The starting design was a 126-residue nanobody against a DUF1652 domain-containing protein, of which the sequence here may be a single domain.

Target: MDTLTKAEIETALSARLPKCAVKCALNPDGSLSVTVTAHGMDQFTIANINRAHYHGVSGINRLVREIREEMVIARQSFWLSSVG

Starting design: QVQLVESGGGLVQPGGSLRLSCAASGFLTFSDPNVEVGWFRQAPGQGLEAVAAISGGDDTTYYADSVKGRFTISRDNSKNTLYLQMNSLRAEDTAVYYCAALQRDPDDRRTYTIYWGQGTLVTVSS

Computed backbone of the complex, before any changes:
Amino acid sequence: MDTLTKAEIETALSARLPKCAVKCALNPDGSLSVTVTAHGMDQFTIANINRAHYHGVSGINRLVREIREEMVIARQSFWLSSVG
Amino acid sequence: QVQLVESGGGLVQPGGSLRLSCAASGFLTFSDPNVEVGWFRQAPGQGLEAVAAISGGDDTTYYADSVKGRFTISRDNSKNTLYLQMNSLRAEDTAVYYCAALQRDPDDRRTYTIYWGQGTLVTVSS
Repeated sequence: MDTLTKAEIETALSARLPKCAVKCALNPDGSLSVTVTAHGMDQFTIANINRAHYHGVSGINRLVREIREEMVIARQSFWLSSVG
Repeated sequence: QVQLVESGGGLVQPGGSLRLSCAASGFLTFSDPNVEVGWFRQAPGQGLEAVAAISGGDDTTYYADSVKGRFTISRDNSKNTLYLQMNSLRAEDTAVYYCAALQRDPDDRRTYTIYWGQGTLVTVSS
């Protein structure tokens, strides 16, 4: 992930999350933000991803797992403000 | 740039206590009514588990059933710091504990941003 372009990361994430729209942004400090839109959910952004901790295909798969975990958390209403 | 930094993890015997801290830097204010902060944990080989959360607006709290009565979440607004007081610790509480903050967009409540800390290890072992 640390050597991929923004567009390559978006393509890799979208392929593994076919029911989601995925957009990436590079922050000024070089960290990554990933915005996820899925049917029936609020749109969320996972901010300040340290790209050095996510390498290659295994880094993409780790990030996909983390996105899916947040979707589970949101569906279970663990965040108190999720009823907005 | 917003950062969350956890501290206070370590090795403790069953029945012991630890207090975790999470300090925020940047423009994230834990007392902001658009912000909710909480603790999550991941044991080896397990998925992520929500532990406790507290609202920035009205201090409403949530606790997982597995920690109710043993753990207390609190916030010190003057230090912009979140705490998790963990009492009566058990081996099954062994995990990496993560601080996380959710910030809702004040102009669009259907949009939010999540910030994660890097985690602090808690080991409960004799």

Every structure here was predicted, and every binding outcome was computed from those structures rather than measured. Numbering is sequential along each chain and follows no antibody scheme.

The binder gripped two surfaces. Its CDR3 residues R110, Y112 and I114 made backbone hydrogen bonds along the target strand at Q43, T45 and A47, while R104 formed a salt bridge with target D42. Binder E36, F40, A50, T60, Y62, A100 and L102 gathered around a hydrophobic helical patch made of target I73, F78, W79 and L80.

## Round 1: D105S

D105S removed a CDR3 charge that had no stable contact with the target. The prediction was a probable wash, so the starting design remained the current lead. Serine found no steady partner either, which may explain the indifference.

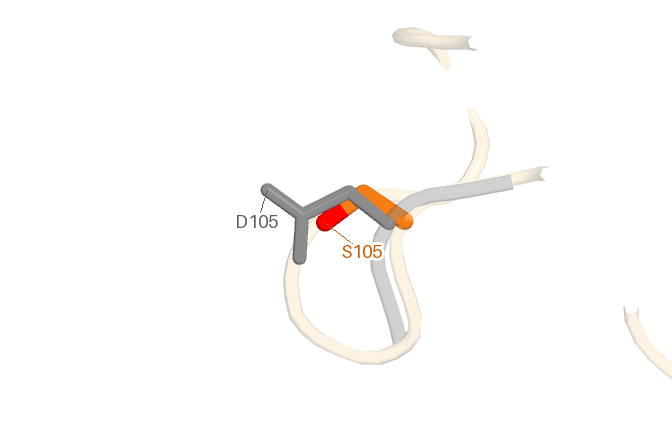
D105S, with the old side chain gray and the new one orange; target residues, otherwise blue, are too distant to be drawn. Throughout, dashed lines are the polar contacts of just the one model drawn; a bond that most other predictions lack is treated as absent in the text.

## Round 2: R104W

R104W replaced the arginine that paired with target D42 and hydrogen-bonded to target S81. The substitution severely undermined the predicted interaction and was dropped. No reliable binding arrangement emerged, but tryptophan cannot form the salt bridge, and its rigid bulk may have fitted poorly.

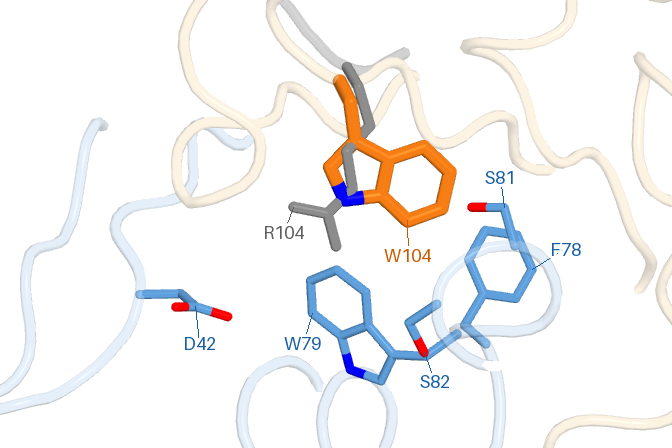
R104W with target D42, F78, W79, S81 and S82.

## Round 3: E36N, L102R, T111S, I114Y

Before these substitutions, E36 in CDR1 hydrogen-bonded to target L80 and S81. In CDR3, L102 lay against target W79, T111 grazed target Q43, and I114 rested on target E70. Predicted binding afterward was far worse than that of the current lead, which was kept. The binder could not be placed confidently. A charge beside W79 or a bulky ring at binder position 114 might have interfered, but neither was isolated.

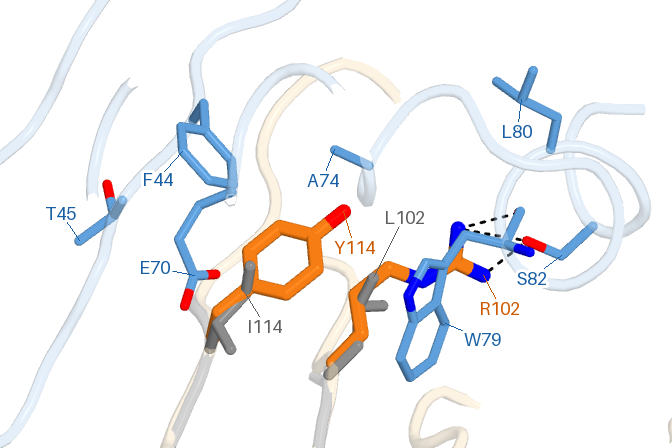
I114Y and L102R with target residues including T45, E70, W79 and L80.

## Round 4: Y115H

Y115H changed the CDR3 tyrosine that leaned on target A47. Relative to the current lead, it was predicted to strongly disfavor complex formation and was discarded. Its contacts were uncertain. The smaller, more polar histidine may have covered the alanine less well.

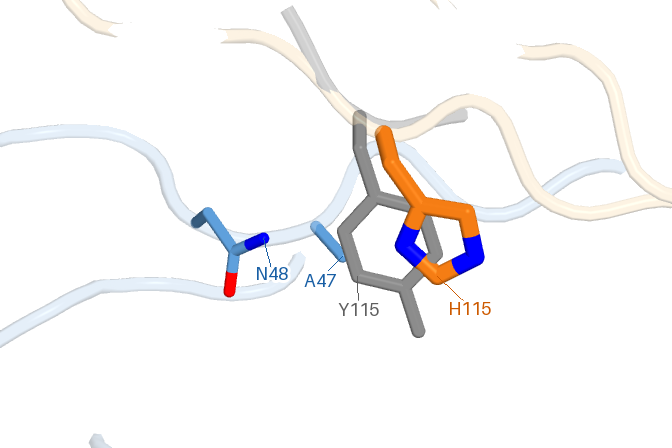
Y115H with target A47 and N48.

## Round 5: R104K, T111M

R104K shortened the salt-bridge partner of target D42, and T111M enlarged a residue that brushed target Q43. For predicted binding the pair was detrimental, and it was not kept. The complex was poorly defined. Lysine retains the charge but lacks arginine's branched hydrogen-bonding group, a possible cause, although methionine could also have been responsible.

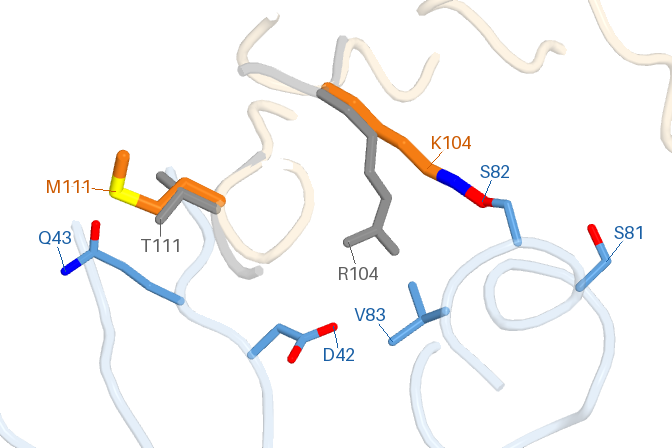
R104K and T111M with target residues including D42, Q43 and S81.

## Round 6: E36N, T111S

E36N shortened and neutralized the glutamate lying against target W79 and L80, while T111S removed a methyl group near target Q43. Predicted affinity went up, and this design became the current lead.

N36 hydrogen-bonded to the backbone of target W79 and contacted target W79 and V83, and S111 hydrogen-bonded to target Q43. Binder L48, A53 and L102 gained packing against target I73, W79 and L80, respectively, though T60 left target L80 and R104 lost a bond to target S81. Removing a charge beside the hydrophobic patch plausibly let it settle closer, but this round did not separate the two substitutions.

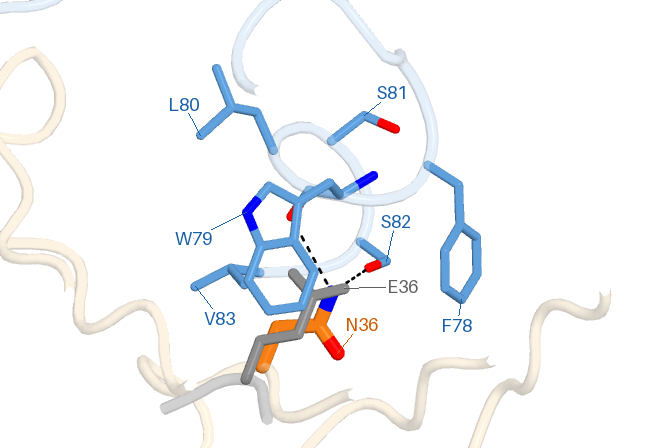
E36N with target residues F78 through V83.

## Round 7: S55R, R110Q

S55R enlarged a CDR2 serine bonded to the backbone of target S82, and R110Q neutralized a residue whose backbone paired with target Q43. The modelled result was a probable wash, and neither was kept. R55 hydrogen-bonded to target S81 and lay against S81 and S82. Q110 preserved the backbone bond, which needs no particular side chain.

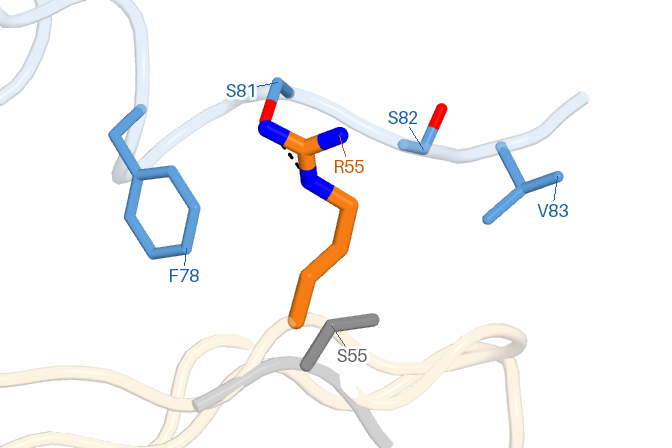
S55R with target F78, S81, S82 and V83.

## Round 8: S111P, Y115F

S111P replaced the serine bonded to target Q43, and Y115F removed the hydroxyl from the ring on target A47. The predicted interaction was essentially undisturbed, and the current lead stood. F115 still covered A47, suggesting that the hydroxyl was dispensable. P111 only grazed Q43, while binder R110 traded its backbone bond to Q43 for a possibly compensating salt bridge with target D42.

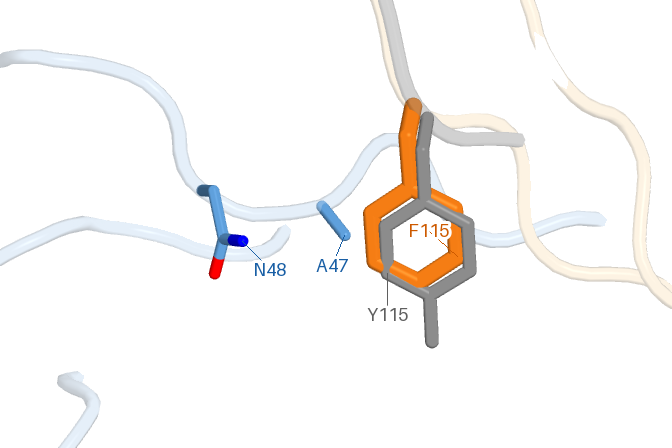
Y115F with target A47 and N48.

## Round 9: T60S, L102R, R109P, I114D

Of the residues replaced, T60 had no steady contact and R109 skimmed target D42. L102 packed against target W79 and L80, and I114 against target E70 and W79. Computed binding fell far below that of the current lead, and the set was dropped. No dependable pose emerged. Charges beside W79, or repulsion between D114 and target E70, were plausible but unseparated causes.

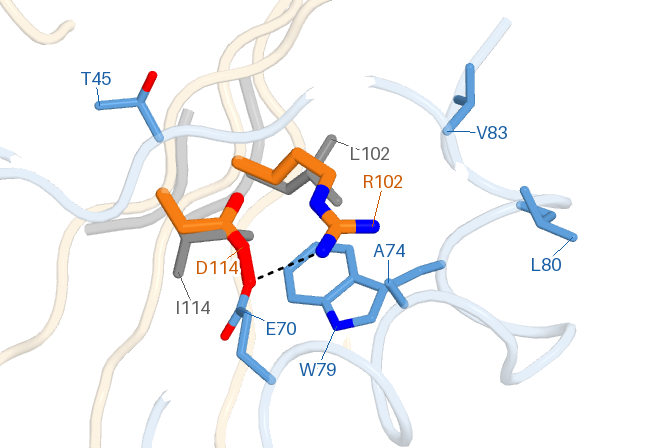
I114D and L102R with target residues including E70, W79 and L80.

## Round 10: R110K

R110K kept the positive charge on the residue whose backbone paired with target Q43. In the model it seemed to leave complex formation unaffected, so arginine stayed. Lysine made the same backbone bond, as might be expected of a conservative exchange.

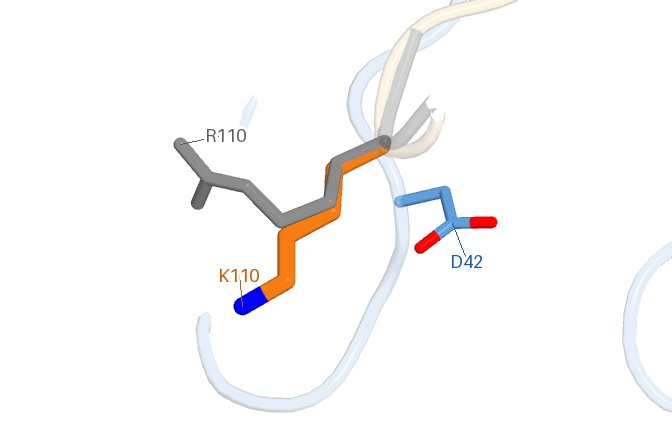
R110K with target D42.

## Round 11: I114S

I114S put a small hydroxyl side chain where isoleucine had pressed against target E70 and W79. For predicted binding it was beneficial, and it joined E36N and T111S in the current lead.

S114 kept the backbone bonds to target T45 and A47 and added a hydrogen bond to target E70. Binder W116 also bonded to E70, and N36 to the backbone of target F78. The target's carboxylate probably preferred a small hydrogen-bond donor to a hydrocarbon neighbor, and the freed space may have let W116 reach it.

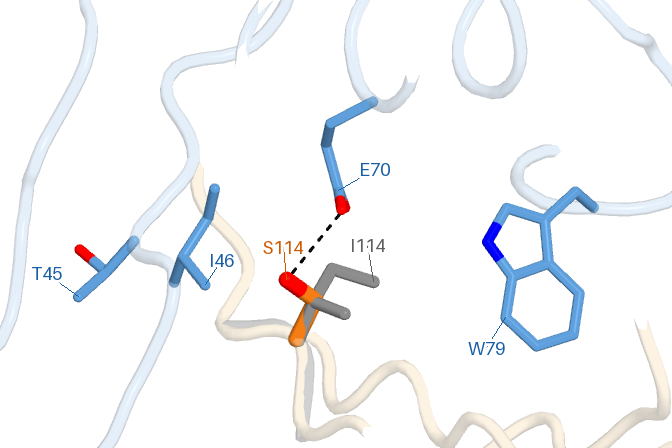
I114S with target T45, I46, E70 and W79.

## Round 12: P33S, V35M, R104V, T113Y

In CDR1, P33 had shared a backbone bond with target G84, and V35 had brushed target V83. R104 had engaged target D42, L80 and V83, and T113 had rested on target T45. Predicted affinity went down, and the set was not kept. Y113 still touched T45, but S33, M35 and V104 had no stable contacts, and N36 lost bonds to target F78 and S82. The missing salt bridge, a loosened CDR1 or both could have been responsible.

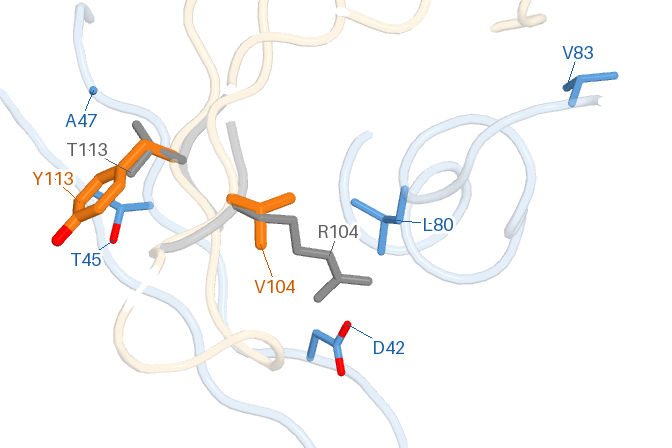
R104V and T113Y with target D42, T45, A47, L80 and V83.

## Round 13: D105S, S111T

D105S again changed a residue without a steady partner, while S111T restored threonine where serine bonded to target Q43. The pair was computed to be a probable wash, leaving the current lead in place. S105 stayed unengaged, and T111 packed against Q43. Binder Q42 gained a bond to target E69 as N36 lost one to target S82, perhaps an even trade.

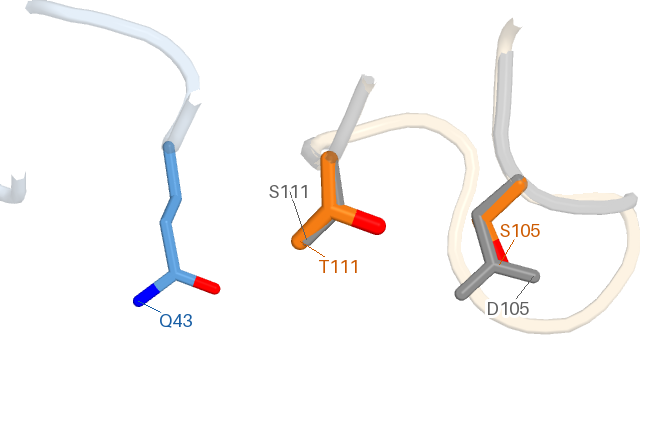
S111T and D105S with target Q43.

## Round 14: L102I, R104I, Y112N, S114N

These substitutions reached both surfaces. L102 had contacted target W79, L80 and V83, and R104 had paired with target D42. Y112 had lain across target D42, F44 and L80, and S114 had bonded to target E70. Together they badly undermined the predicted interaction and were discarded. The pose was unresolved. Losing the aromatic ring and salt bridge at once probably hurt, though no single substitution could be blamed.

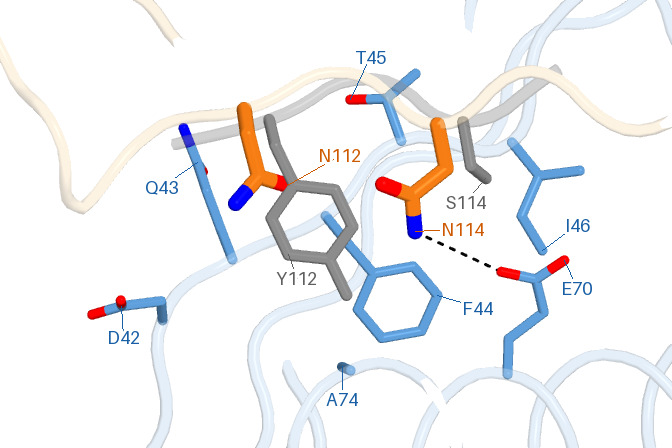
Y112N and S114N with target residues including D42, F44, T45 and E70.

## Round 15: S111T

S111T alone replaced the serine hydrogen-bonded to target Q43. Predicted binding was on par with that of the current lead, which was retained. T111 only skimmed Q43, and N36 lost its bond to target F78. The serine's bond thus appeared dispensable, pointing to E36N as the likelier source of the gain in round 6.

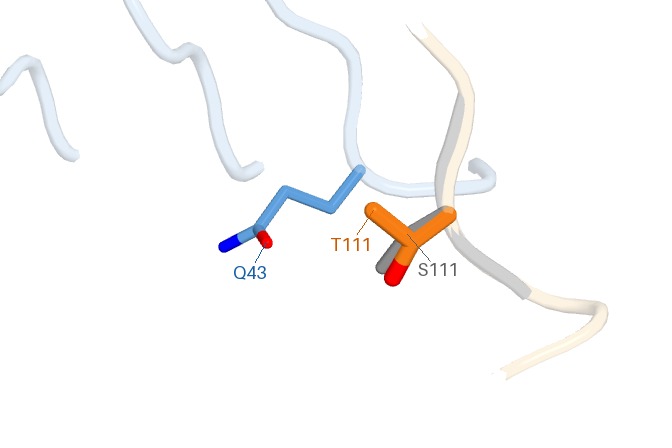
S111T with target Q43.

## Round 16: A100I, T113S

A100I enlarged a CDR3 residue against target W79, and T113S trimmed one against target T45. The pair was predicted to leave complex formation about the same and was not adopted. I100 lightly touched target I73 and W79, as S113 did target T45 and A47. Gains elsewhere, including a bond from Y112 to target E70, may have offset the lighter packing.

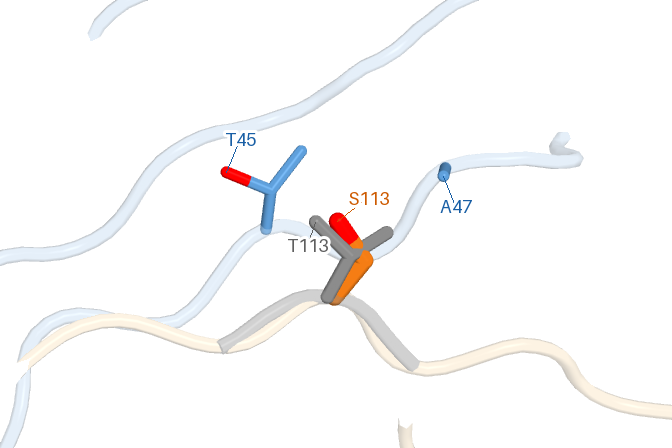
T113S with target T45 and A47.

## Round 17: N36G, S55D, Y62K, Y112F

N36 had hydrogen-bonded to target F78, W79 and S82, and S55 to target S82. Y62 had rested on target F78, and Y112 on target D42, F44 and L80. For modelled binding the set was highly detrimental, and it was dropped.

G36 retained only glancing contacts, and binder A53 left target W79. D55 lay against target S82, while K62 still touched target F78 and bonded to target S77 and S81. F112 kept its packing and strand pairing, so the damage more likely arose in CDR1 or CDR2.

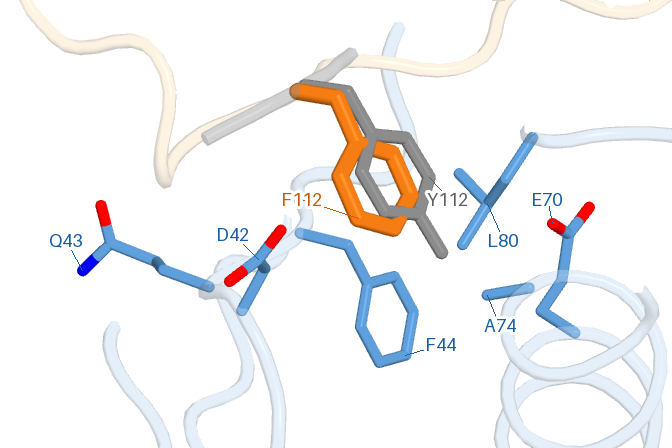
Y112F with target residues including D42, F44, A74 and L80.

## Round 18: Q103R, D107V, D108R, S111T

Among these CDR3 positions, Q103, D107 and D108 had no stable target contact, and S111 bonded to target Q43. Predicted affinity rose, and all four substitutions entered the current lead.

R103 and V107 remained unengaged, and R108 and T111 just brushed Q43. R110 gained packing against target D42, while N36 lost contacts with target F78, S82 and V83. These contacts did not explain the gain. A more positive loop may have suited the area around the acidic D42, or the loop's shape may have changed.

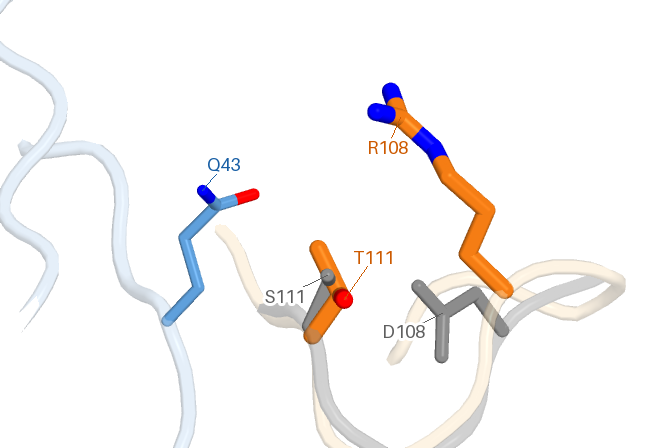
S111T and D108R with target Q43.

## Round 19: R110L

R110L put a hydrophobic side chain on the residue that lay against target D42 and shared a backbone bond with target Q43. The prediction was a probable large impairment, so arginine stayed. Leucine kept both contacts, leaving the loss unexplained. Since lysine and glutamine (the latter alongside S55R) had been tolerated in an earlier lead, the position may need a polar side chain.

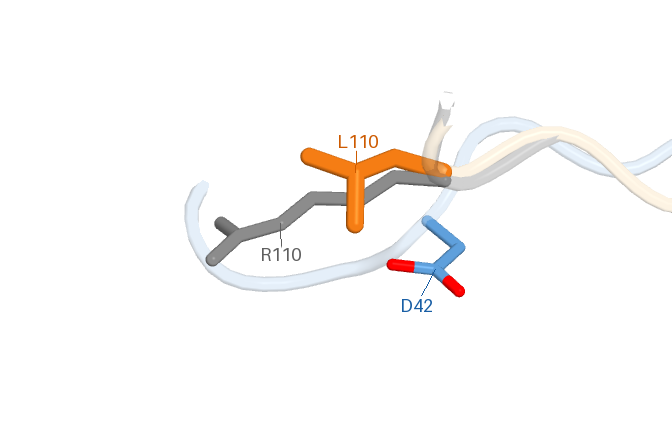
R110L with target D42.

## The resulting design

The best design overall came from round 18. It carried E36N, Q103R, D107V, D108R and I114S, with position 111 back at threonine, and its predicted binding was far better than that of the starting design.

Final design: QVQLVESGGGLVQPGGSLRLSCAASGFLTFSDPNVNVGWFRQAPGQGLEAVAAISGGDDTTYYADSVKGRFTISRDNSKNTLYLQMNSLRAEDTAVYYCAALRRDPVRRRTYTSYWGQGTLVTVSS

Its confidently modelled interface retained the strand pairing and the enclosure of the helical patch. R104 now rested against target S82 without its salt bridge, and framework residues W116 and Q118 hydrogen-bonded to target E70 and H53, respectively.

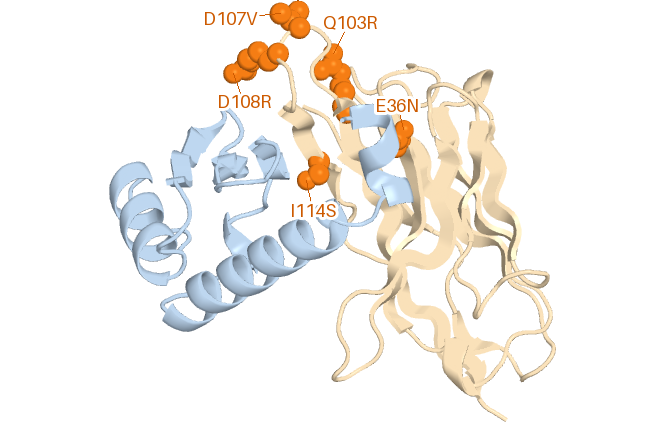
The final complex, with the target pale blue, the binder pale orange and side chains that differ from the start as orange spheres.

## What this target wants

Along the target strand from Q43 to A47, the predictions favored backbone pairing through binder positions 110, 112 and 114. They favored a long polar side chain at 110, tyrosine at 112, tyrosine or phenylalanine at 115, and a small hydrogen-bond donor at 114 facing target E70. Around target F78, W79 and L80, they favored hydrophobic support from binder F40, A50, A53, Y62 and L102, probably helped by a neutral asparagine at 36. Arginine at 104 and a more positive CDR3 also fared well, although the evidence on charge came from combined substitutions. Binder positions 105 and 111 were comparatively forgiving.

The clearest things to avoid, each predicted to be very costly alone, were tryptophan at 104, leucine at 110 and histidine at 115. Arginine at 102, tyrosine or aspartate at 114, glycine at 36, asparagine at 112 and the other replacements tried at 104 appeared only in disfavored combinations, so the case against each was less certain.